# Side-chain replacements in a nanobody against a DUF2573 protein

The target is a DUF2573 domain-containing protein from Bacillaceae.

Target sequence: MANEFEEKFDALLKKYTELLLGDWSEEKQAKVEKWVMYTYISKSMPALTKHWNDTYPQAKEEVINLIREIKTLNDQHREAMANKKKQ

Starting nanobody, numbered sequentially along the chain: QVQLVESGGGLVQPGGSLRLSCAASGSIFFIYSMGWYRQAPGEQRESVASMNSFFGPTYADSVKGRFTISRDNAKNTVALQMNSLKPEDTAVYYCHADVLSDDGNFDYWGQGTQVTVSS

Backbone model:
Amino acid sequence: MANEFEEKFDALLKKYTELLLGDWSEEKQAKVEKWVMYTYISKSMPALTKHWNDTYPQAKEEVINLIREIKTLNDQHREAMANKKKQ
Amino acid sequence: QVQLVESGGGLVQPGGSLRLSCAASGSIFFIYSMGWYRQAPGEQRESVASMNSFFGPTYADSVKGRFTISRDNAKNTVALQMNSLKPEDTAVYYCHADVLSDDGNFDYWGQGTQVTVSS
Repeated sequence: MANEFEEKFDALLKKYTELLLGDWSEEKQAKVEKWVMYTYISKSMPALTKHWNDTYPQAKEEVINLIREIKTLNDQHREAMANKKKQ
Repeated sequence: QVQLVESGGGLVQPGGSLRLSCAASGSIFFIYSMGWYRQAPGEQRESVASMNSFFGPTYADSVKGRFTISRDNAKNTVALQMNSLKPEDTAVYYCHADVLSDDGNFDYWGQGTQVTVSS
């Protein structure tokens, strides 16, 4: 069973996903979490992510596609927010 | 290998303007941010302006209202329009980017371009 901390931390991740992408789904949150962790690991230990990319080239391509999907959804959300303010 | 190339530095009178440009090239998966730092002789390198791909621009307080950062996503370039320049803006300006790539690094620096504001 998840404890109180885990539920509150999940609420943070859900809200982050909603604010970043404009809506939420379990699948979108899971992608955002992987993107955040991969990016932070790439920043703090870039040699590790290079080794992982070289070892698992198919998984590397999946991560790249996931990042591009998040960027697309974020761009759409930011554009929608800008158009809403013009109304 | 990811490389950052700056241009547009030079000598200008107080109150004048300059436009810096930086282009990123190489095997780039994603650019998280691109921006500018500066360093004057005997000073620490300081952030000037940054464009985050998700959250937009941020500026140092000392340049707010005078400098404008913009990004051309199609060309992976960032530009810094510097207006109302002051002698205290004199520094070497470095392009900096956080980039996801295949070359085993994350943050990248340009070689720097000198900006001198002097009469």

Every structure and every outcome described here is a computed prediction, with no measurement behind it.

1. What does F29Y do in the binder's CDR1? The modelled interaction gets weaker, so the starting design remains the incumbent, the best design so far, on which each round builds. F29 lies against the target's K60 and I64. Tyrosine keeps that packing and adds a hydrogen bond to K60, so the contacts do not explain the loss. An extra hydrogen bond need not mean a better design.

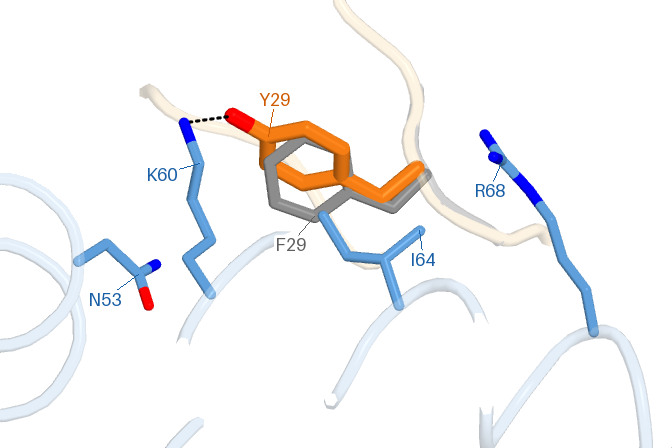
F29Y beside the target's K60, I64 and R68, with the old side chain in gray, the new one in orange and target residues in blue. Here and below, any dashes link polar atoms that lie close in one sampled model; a bond that most other predictions lack is treated as absent in the text.

2. How does the binder fare with F29I+F54Y? The predicted loss is large. In the incumbent, F54 of CDR2 nestles among the target's L20, W35, I70, K71 and N74, while F29 rests on K60 and I64. The variant cannot be placed reliably on the target. A hydroxyl may be unwelcome in the largely hydrophobic surroundings of F54, but either replacement could be responsible.

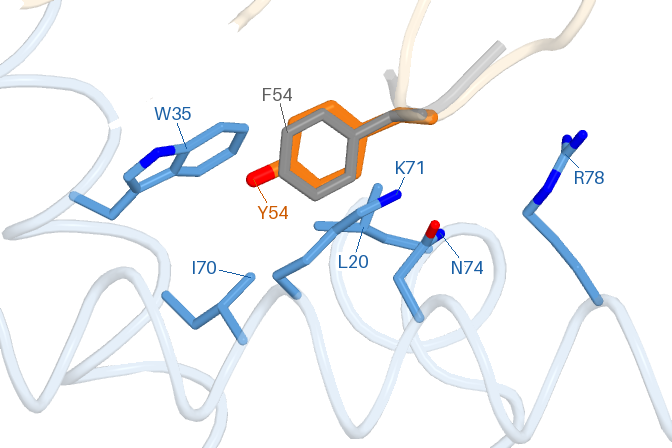
F54Y among the target's L20, W35, I70, K71 and N74.

3. What comes of F29V+D102R, in CDR1 and CDR3? The pair weakens the modelled interaction. Valine only grazes the target's I64 and R68, giving up the packing of F29. The binder's D102 formed a salt bridge with the target's K60, though it sat near the like-charged D54. Arginine pairs with the target's E61 instead, but brings positive charge close to K60 and R68. Lost packing and repulsion may together outweigh that bridge and a new backbone hydrogen bond from the binder's N105 to the target's S42.

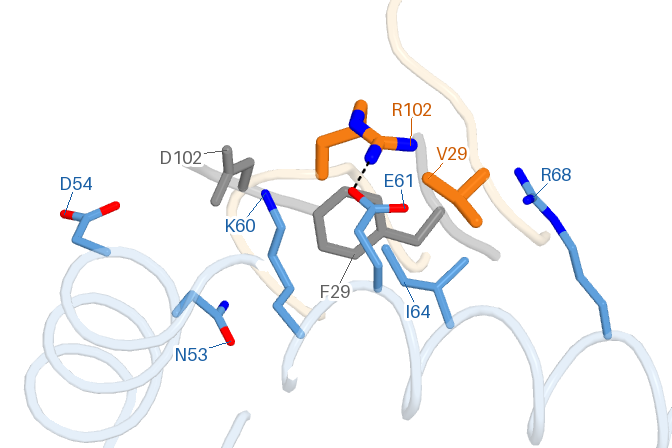
F29V+D102R near the target's D54, K60, E61, I64 and R68.

4. What happens with G104A+D107E, both in CDR3? The result is a predicted gain, and this variant becomes the incumbent. G104 only brushed the target's P46, A47 and K50, whereas alanine's methyl group packs against A47 and K50. Position 107 makes no lasting contact with either side chain. Alanine may fill a small gap and steady the loop, although its contribution cannot be separated from that of E107.

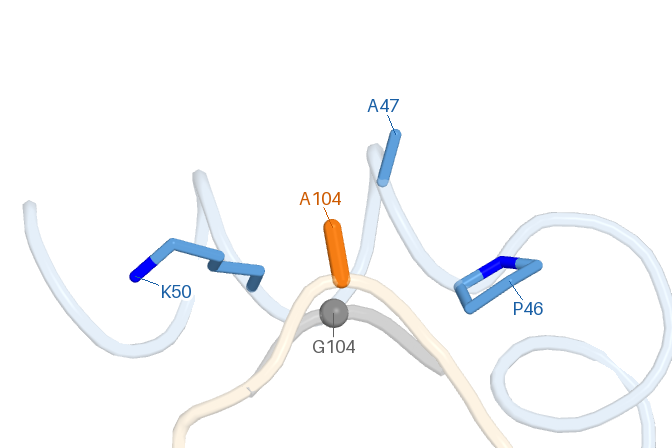
G104A next to the target's P46, A47 and K50.

5. How does F29D compare with the incumbent? The modelled interaction gets stronger, and D29 is carried forward. Where phenylalanine simply packed on the target's K60 and I64, aspartate forms a salt bridge with K60, still touches I64 and makes a backbone hydrogen bond to R68. The binder's A104 loses its contact with the target's A47. With lysine and arginine nearby, this patch appears to suit a negative charge better than an aromatic ring.

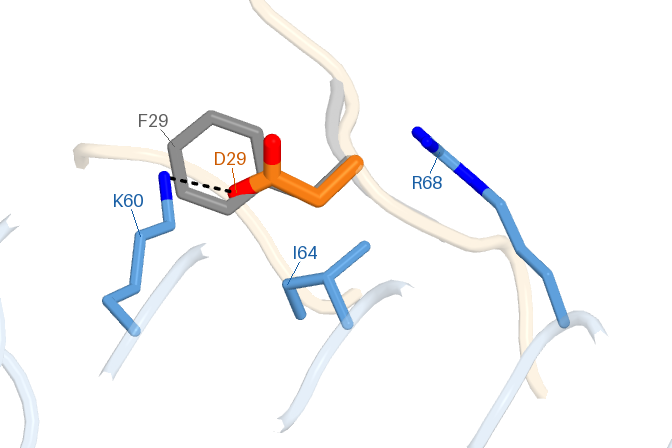
F29D with the target's K60, I64 and R68.

6. What is the effect of Y32V in CDR1? It brings a predicted gain and joins the incumbent. Y32 lay against the target's W35 and T39, while the smaller valine touches only T39. Contacts alone do not account for the improvement. One possibility is that a compact side chain lets the neighbouring loops settle more comfortably against the target's helices.

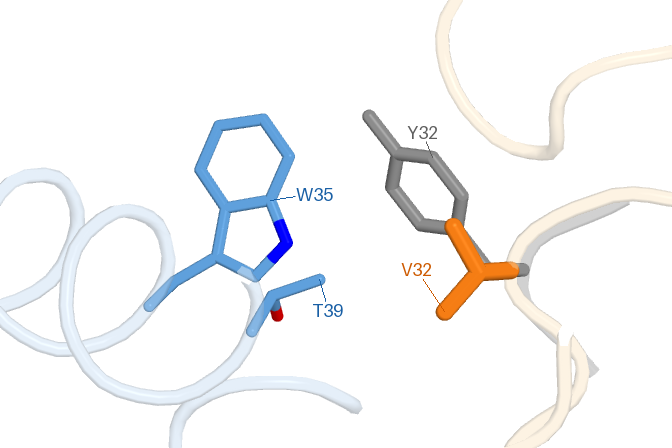
Y32V beside the target's W35 and T39.

7. How does D103N+F106L play out in CDR3? The modelled interaction gets much weaker. Position 103 hardly reaches the target's K50 as either aspartate or asparagine. F106 spread across the target's T39, S42 and K43, and leucine keeps only S42 and K43. The binder's D98 picks up a salt bridge with K43, but that does not rescue the design. Losing the broad ring is a plausible cause, as is removing a negative charge near K50.

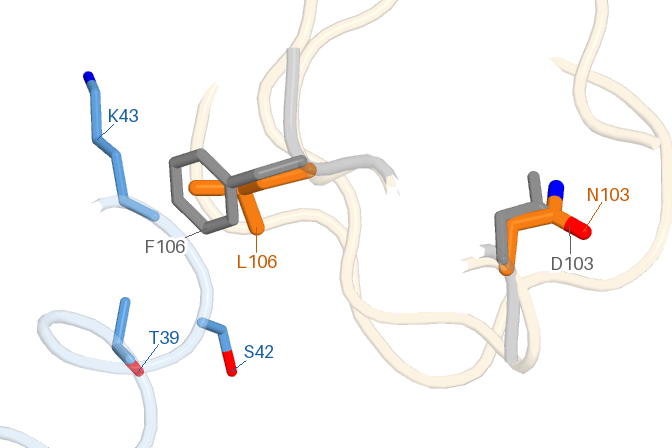
D103N+F106L, with the target's T39, S42 and K43.

8. What follows from D29S? A large predicted loss follows. Serine keeps the packing on the target's I64 and the backbone hydrogen bond to R68, but the salt bridge with K60 becomes an ordinary hydrogen bond. The binder's A104 also comes away from the target's K50. Since so much else at position 29 is preserved, this single replacement suggests that aspartate's charge matters beyond its small size and polarity.

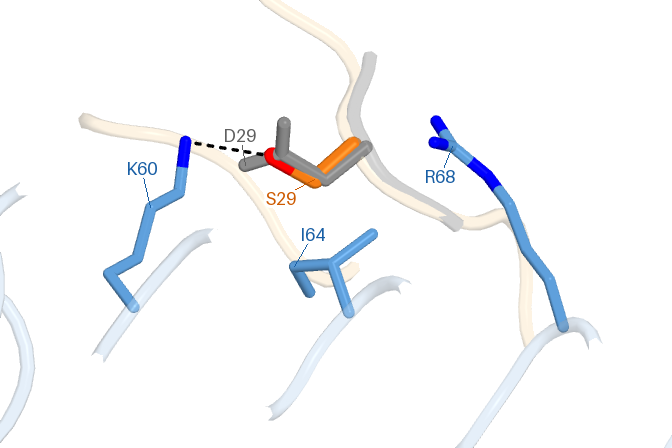
D29S near the target's K60, I64 and R68.

9. What about D29F+S53D, in CDR1 and CDR2? The modelled interaction is weaker than the incumbent's. Phenylalanine returns to packing on the target's K60 and I64, without the salt bridge or the bond to R68. D53 keeps serine's packing and backbone hydrogen bond with the target's K71, adding a salt bridge to K71 and a backbone bond to R78. Given round 5, giving up D29 probably explains the loss, and the worth of D53 alone stays open.

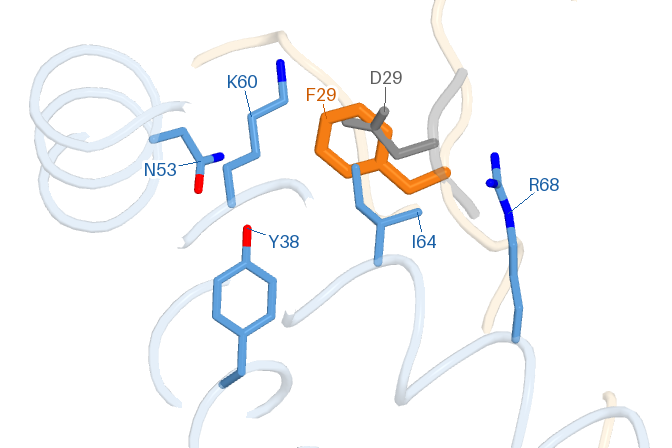
The D29F replacement, with the target's K60, I64 and R68.

10. Where does G56R+A104L leave the design? It ends with a large predicted loss. In the incumbent, G56 of CDR2 skims the target's R78 and A104 of CDR3 sits against K50. No dependable arrangement emerges for the variant, so its contacts are unknown. Arginine might be repelled by R78, or leucine might be too bulky for the space that alanine occupies.

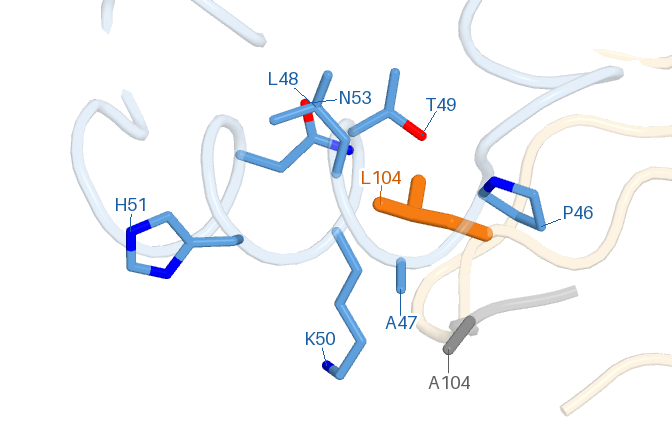
A104L overlaid on the earlier design's pose, near the target's A47, K50 and N53.

11. How does the binder respond to F54M+F106G? Its modelled interaction weakens sharply. Methionine retains the target's W35, I70, K71 and N74 and adds a backbone hydrogen bond to N74, but no longer reaches L20. Glycine abandons the packing of F106 on the target's T39, S42 and K43. The binder's A104 loses K50, while its D98 again gains a salt bridge with K43. The result suggests that at least one of these rings supplies important packing.

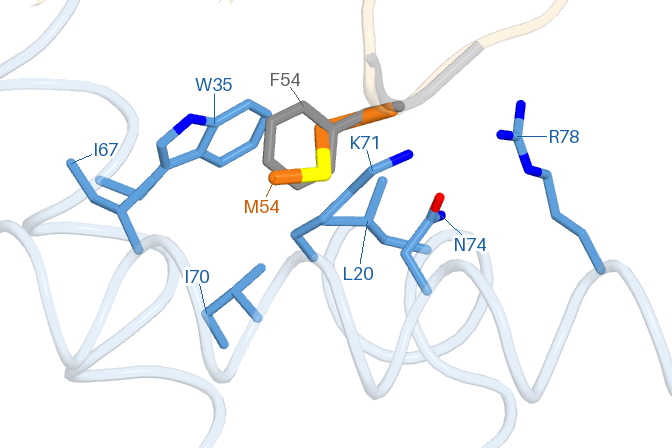
F54M amid the target's L20, W35, I70, K71 and N74.

12. What does F30W do in CDR1? It causes a large predicted loss. F30 rests on the target's I67 and the side chain of K71, whose long hydrocarbon stem can support a ring. With tryptophan, the prediction finds no convincing placement for the binder. The larger indole may not fit where the phenyl ring does, although there are no reliable contacts to confirm a clash.

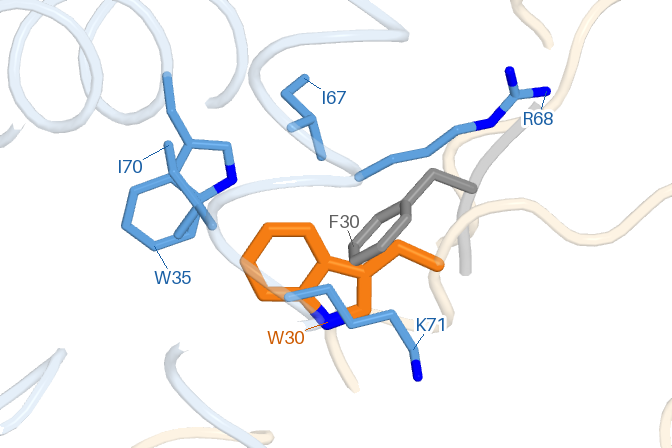
F30W by the target's W35, I67 and K71.

13. What results from D29T+S101R, in CDR1 and CDR3? The modelled interaction becomes far weaker, and how the variant would sit on the target is uncertain. Threonine lacks the charge with which D29 pairs with the target's K60, recalling the serine of round 8. S101 makes only glancing contact with the target's N53, and arginine there adds bulk and positive charge toward a lysine-rich face. Both replacements could contribute.

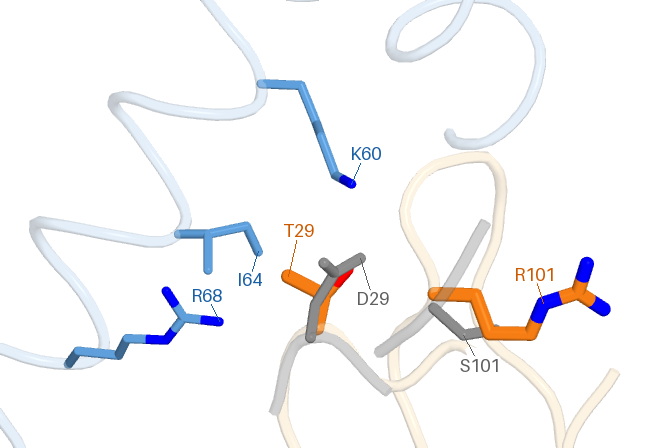
D29T+S101R overlaid on the earlier design's pose, with the target's K60, I64 and R68.

14. How does L100M+N105Y turn out in CDR3? The pair gives a large predicted loss. The incumbent's L100 packs against the target's Y38, and its N105 lies at the edge of contact with P46. The variant has no trustworthy pose to compare with this. A more flexible methionine or a much larger tyrosine could disturb the loop, but the prediction does not say which.

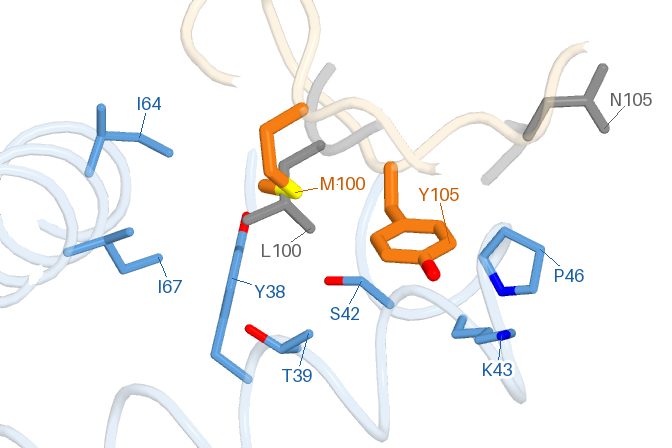
L100M+N105Y near the target's Y38, S42 and P46.

15. What happens when N105V is the only replacement? The modelled interaction gets much weaker. Asparagine scarcely met the target's P46, whereas valine packs on T39, so the contacts offer no explanation. Asparagine tolerates backbone conformations that branched valine disfavors, and it may help shape CDR3. That reading would also fit the loss in round 14, which included tyrosine at this position.

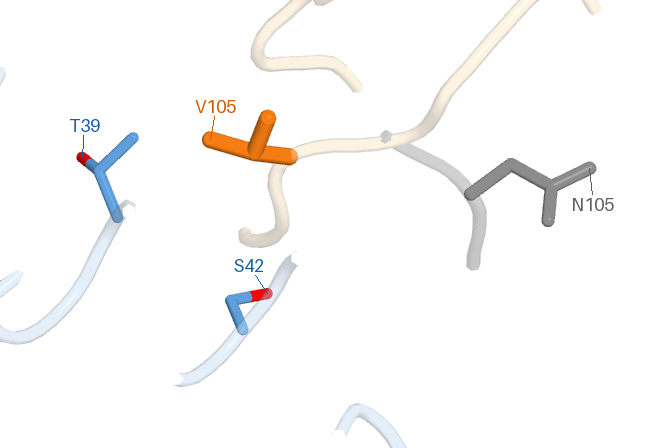
N105V with the old binder overlaid on the new pose, beside the target's T39 and S42.

16. What is the outcome of S53I in CDR2? It is a predicted loss. S53 both packs on the target's K71 and forms a backbone hydrogen bond with it. Isoleucine keeps the packing but loses the bond. Its branched bulk may nudge the backbone out of position, which would fit with both serine and the aspartate of round 9 preserving that bond.

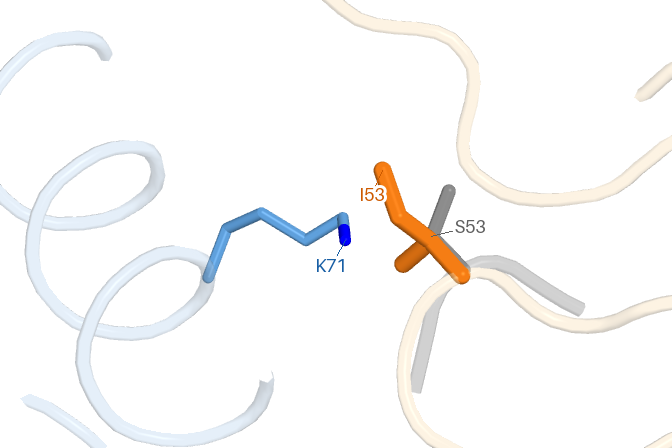
S53I against the target's K71.

17. What does the combination D29R+L100Q bring? The modelled interaction weakens greatly. The binder shifts on the target, and R29, far from aspartate's former partners K60, I64 and R68, only grazes S44. Position 100 leaves the target's Y38, with glutamine packing on P46 and A47 and hydrogen bonding to the backbone of A47. The binder's S53 and F106 also lose their packing on K71 and T39, respectively. Charge reversal beside K60 is a likely cause, though losing leucine may matter too.

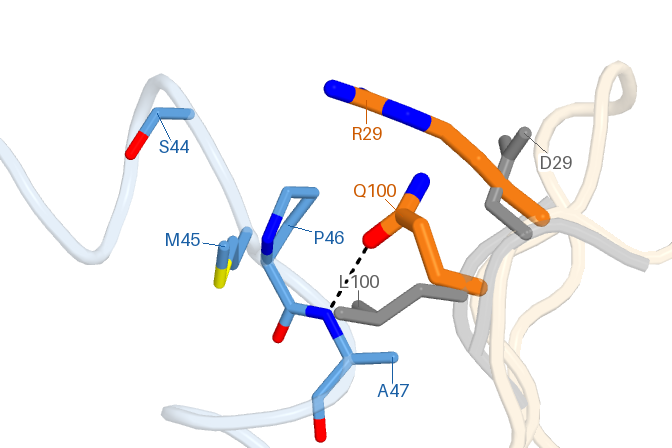
D29R+L100Q with the old binder overlaid on the new pose, near the target's S44, P46 and A47.

18. How does F30W+D103Q compare with the incumbent? The predicted loss is large. F30 packed on the target's I67 and K71, and D103 was only just within reach of K50, but the variant yields no credible pose. F30W did the same by itself in round 12, so tryptophan is enough to explain the result. Little can be concluded about Q103.

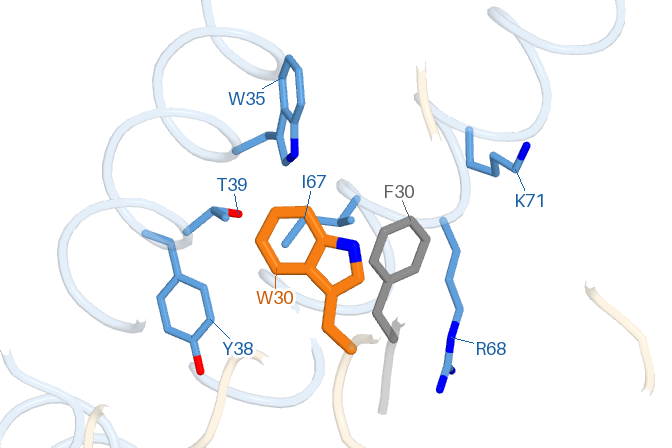
F30W overlaid on the earlier design's pose, with the target's W35, I67 and K71.

The best design overall is the incumbent from round 6, carrying F29D+Y32V+G104A+D107E. Its modelled interaction is much stronger than that of the starting nanobody, and its interface is predicted with confidence.

Final sequence: QVQLVESGGGLVQPGGSLRLSCAASGSIDFIVSMGWYRQAPGEQRESVASMNSFFGPTYADSVKGRFTISRDNAKNTVALQMNSLKPEDTAVYYCHADVLSDDANFEYWGQGTQVTVSS

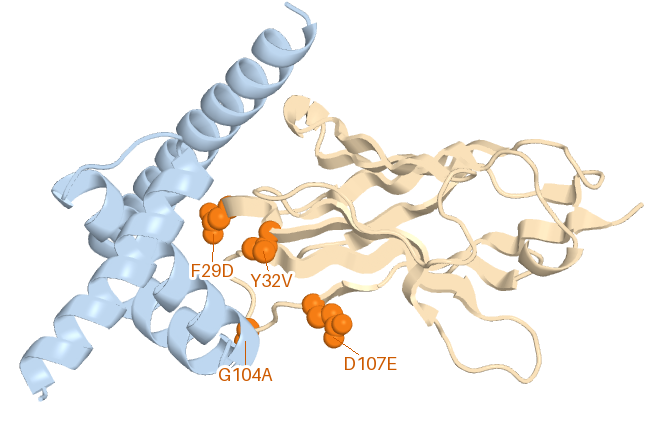
The whole final complex, with the target in pale blue, the binder in pale orange and the side chains that differ from the start as orange spheres.

The predictions favor a binder that combines negative charge near the target's K60 with closely fitted hydrophobic packing along its helices. Aspartate is the preferred residue among those tried at binder position 29, and the binder's D102 also forms a salt bridge with K60. The packing comes from the binder's F30 on the target's I67 and K71, F54 among L20, W35, I70, K71 and N74, F55 on Y16 and L20, L100 on Y38, and F106 across T39, S42 and K43. Support for F54, L100 and F106 comes from paired replacements, and F55 was never varied.

Elsewhere the models favor compact side chains: valine at binder position 32 against the target's T39, serine at 53 with its backbone bond to K71, and probably alanine at 104 against K50. The binder's N105 is worth keeping despite its faint contact. The predictions argue against a neutral or positive residue at 29, tryptophan at 30, isoleucine at 53 and valine at 105. They also suggest caution with added arginines, which appeared only in pairs and always with a predicted loss.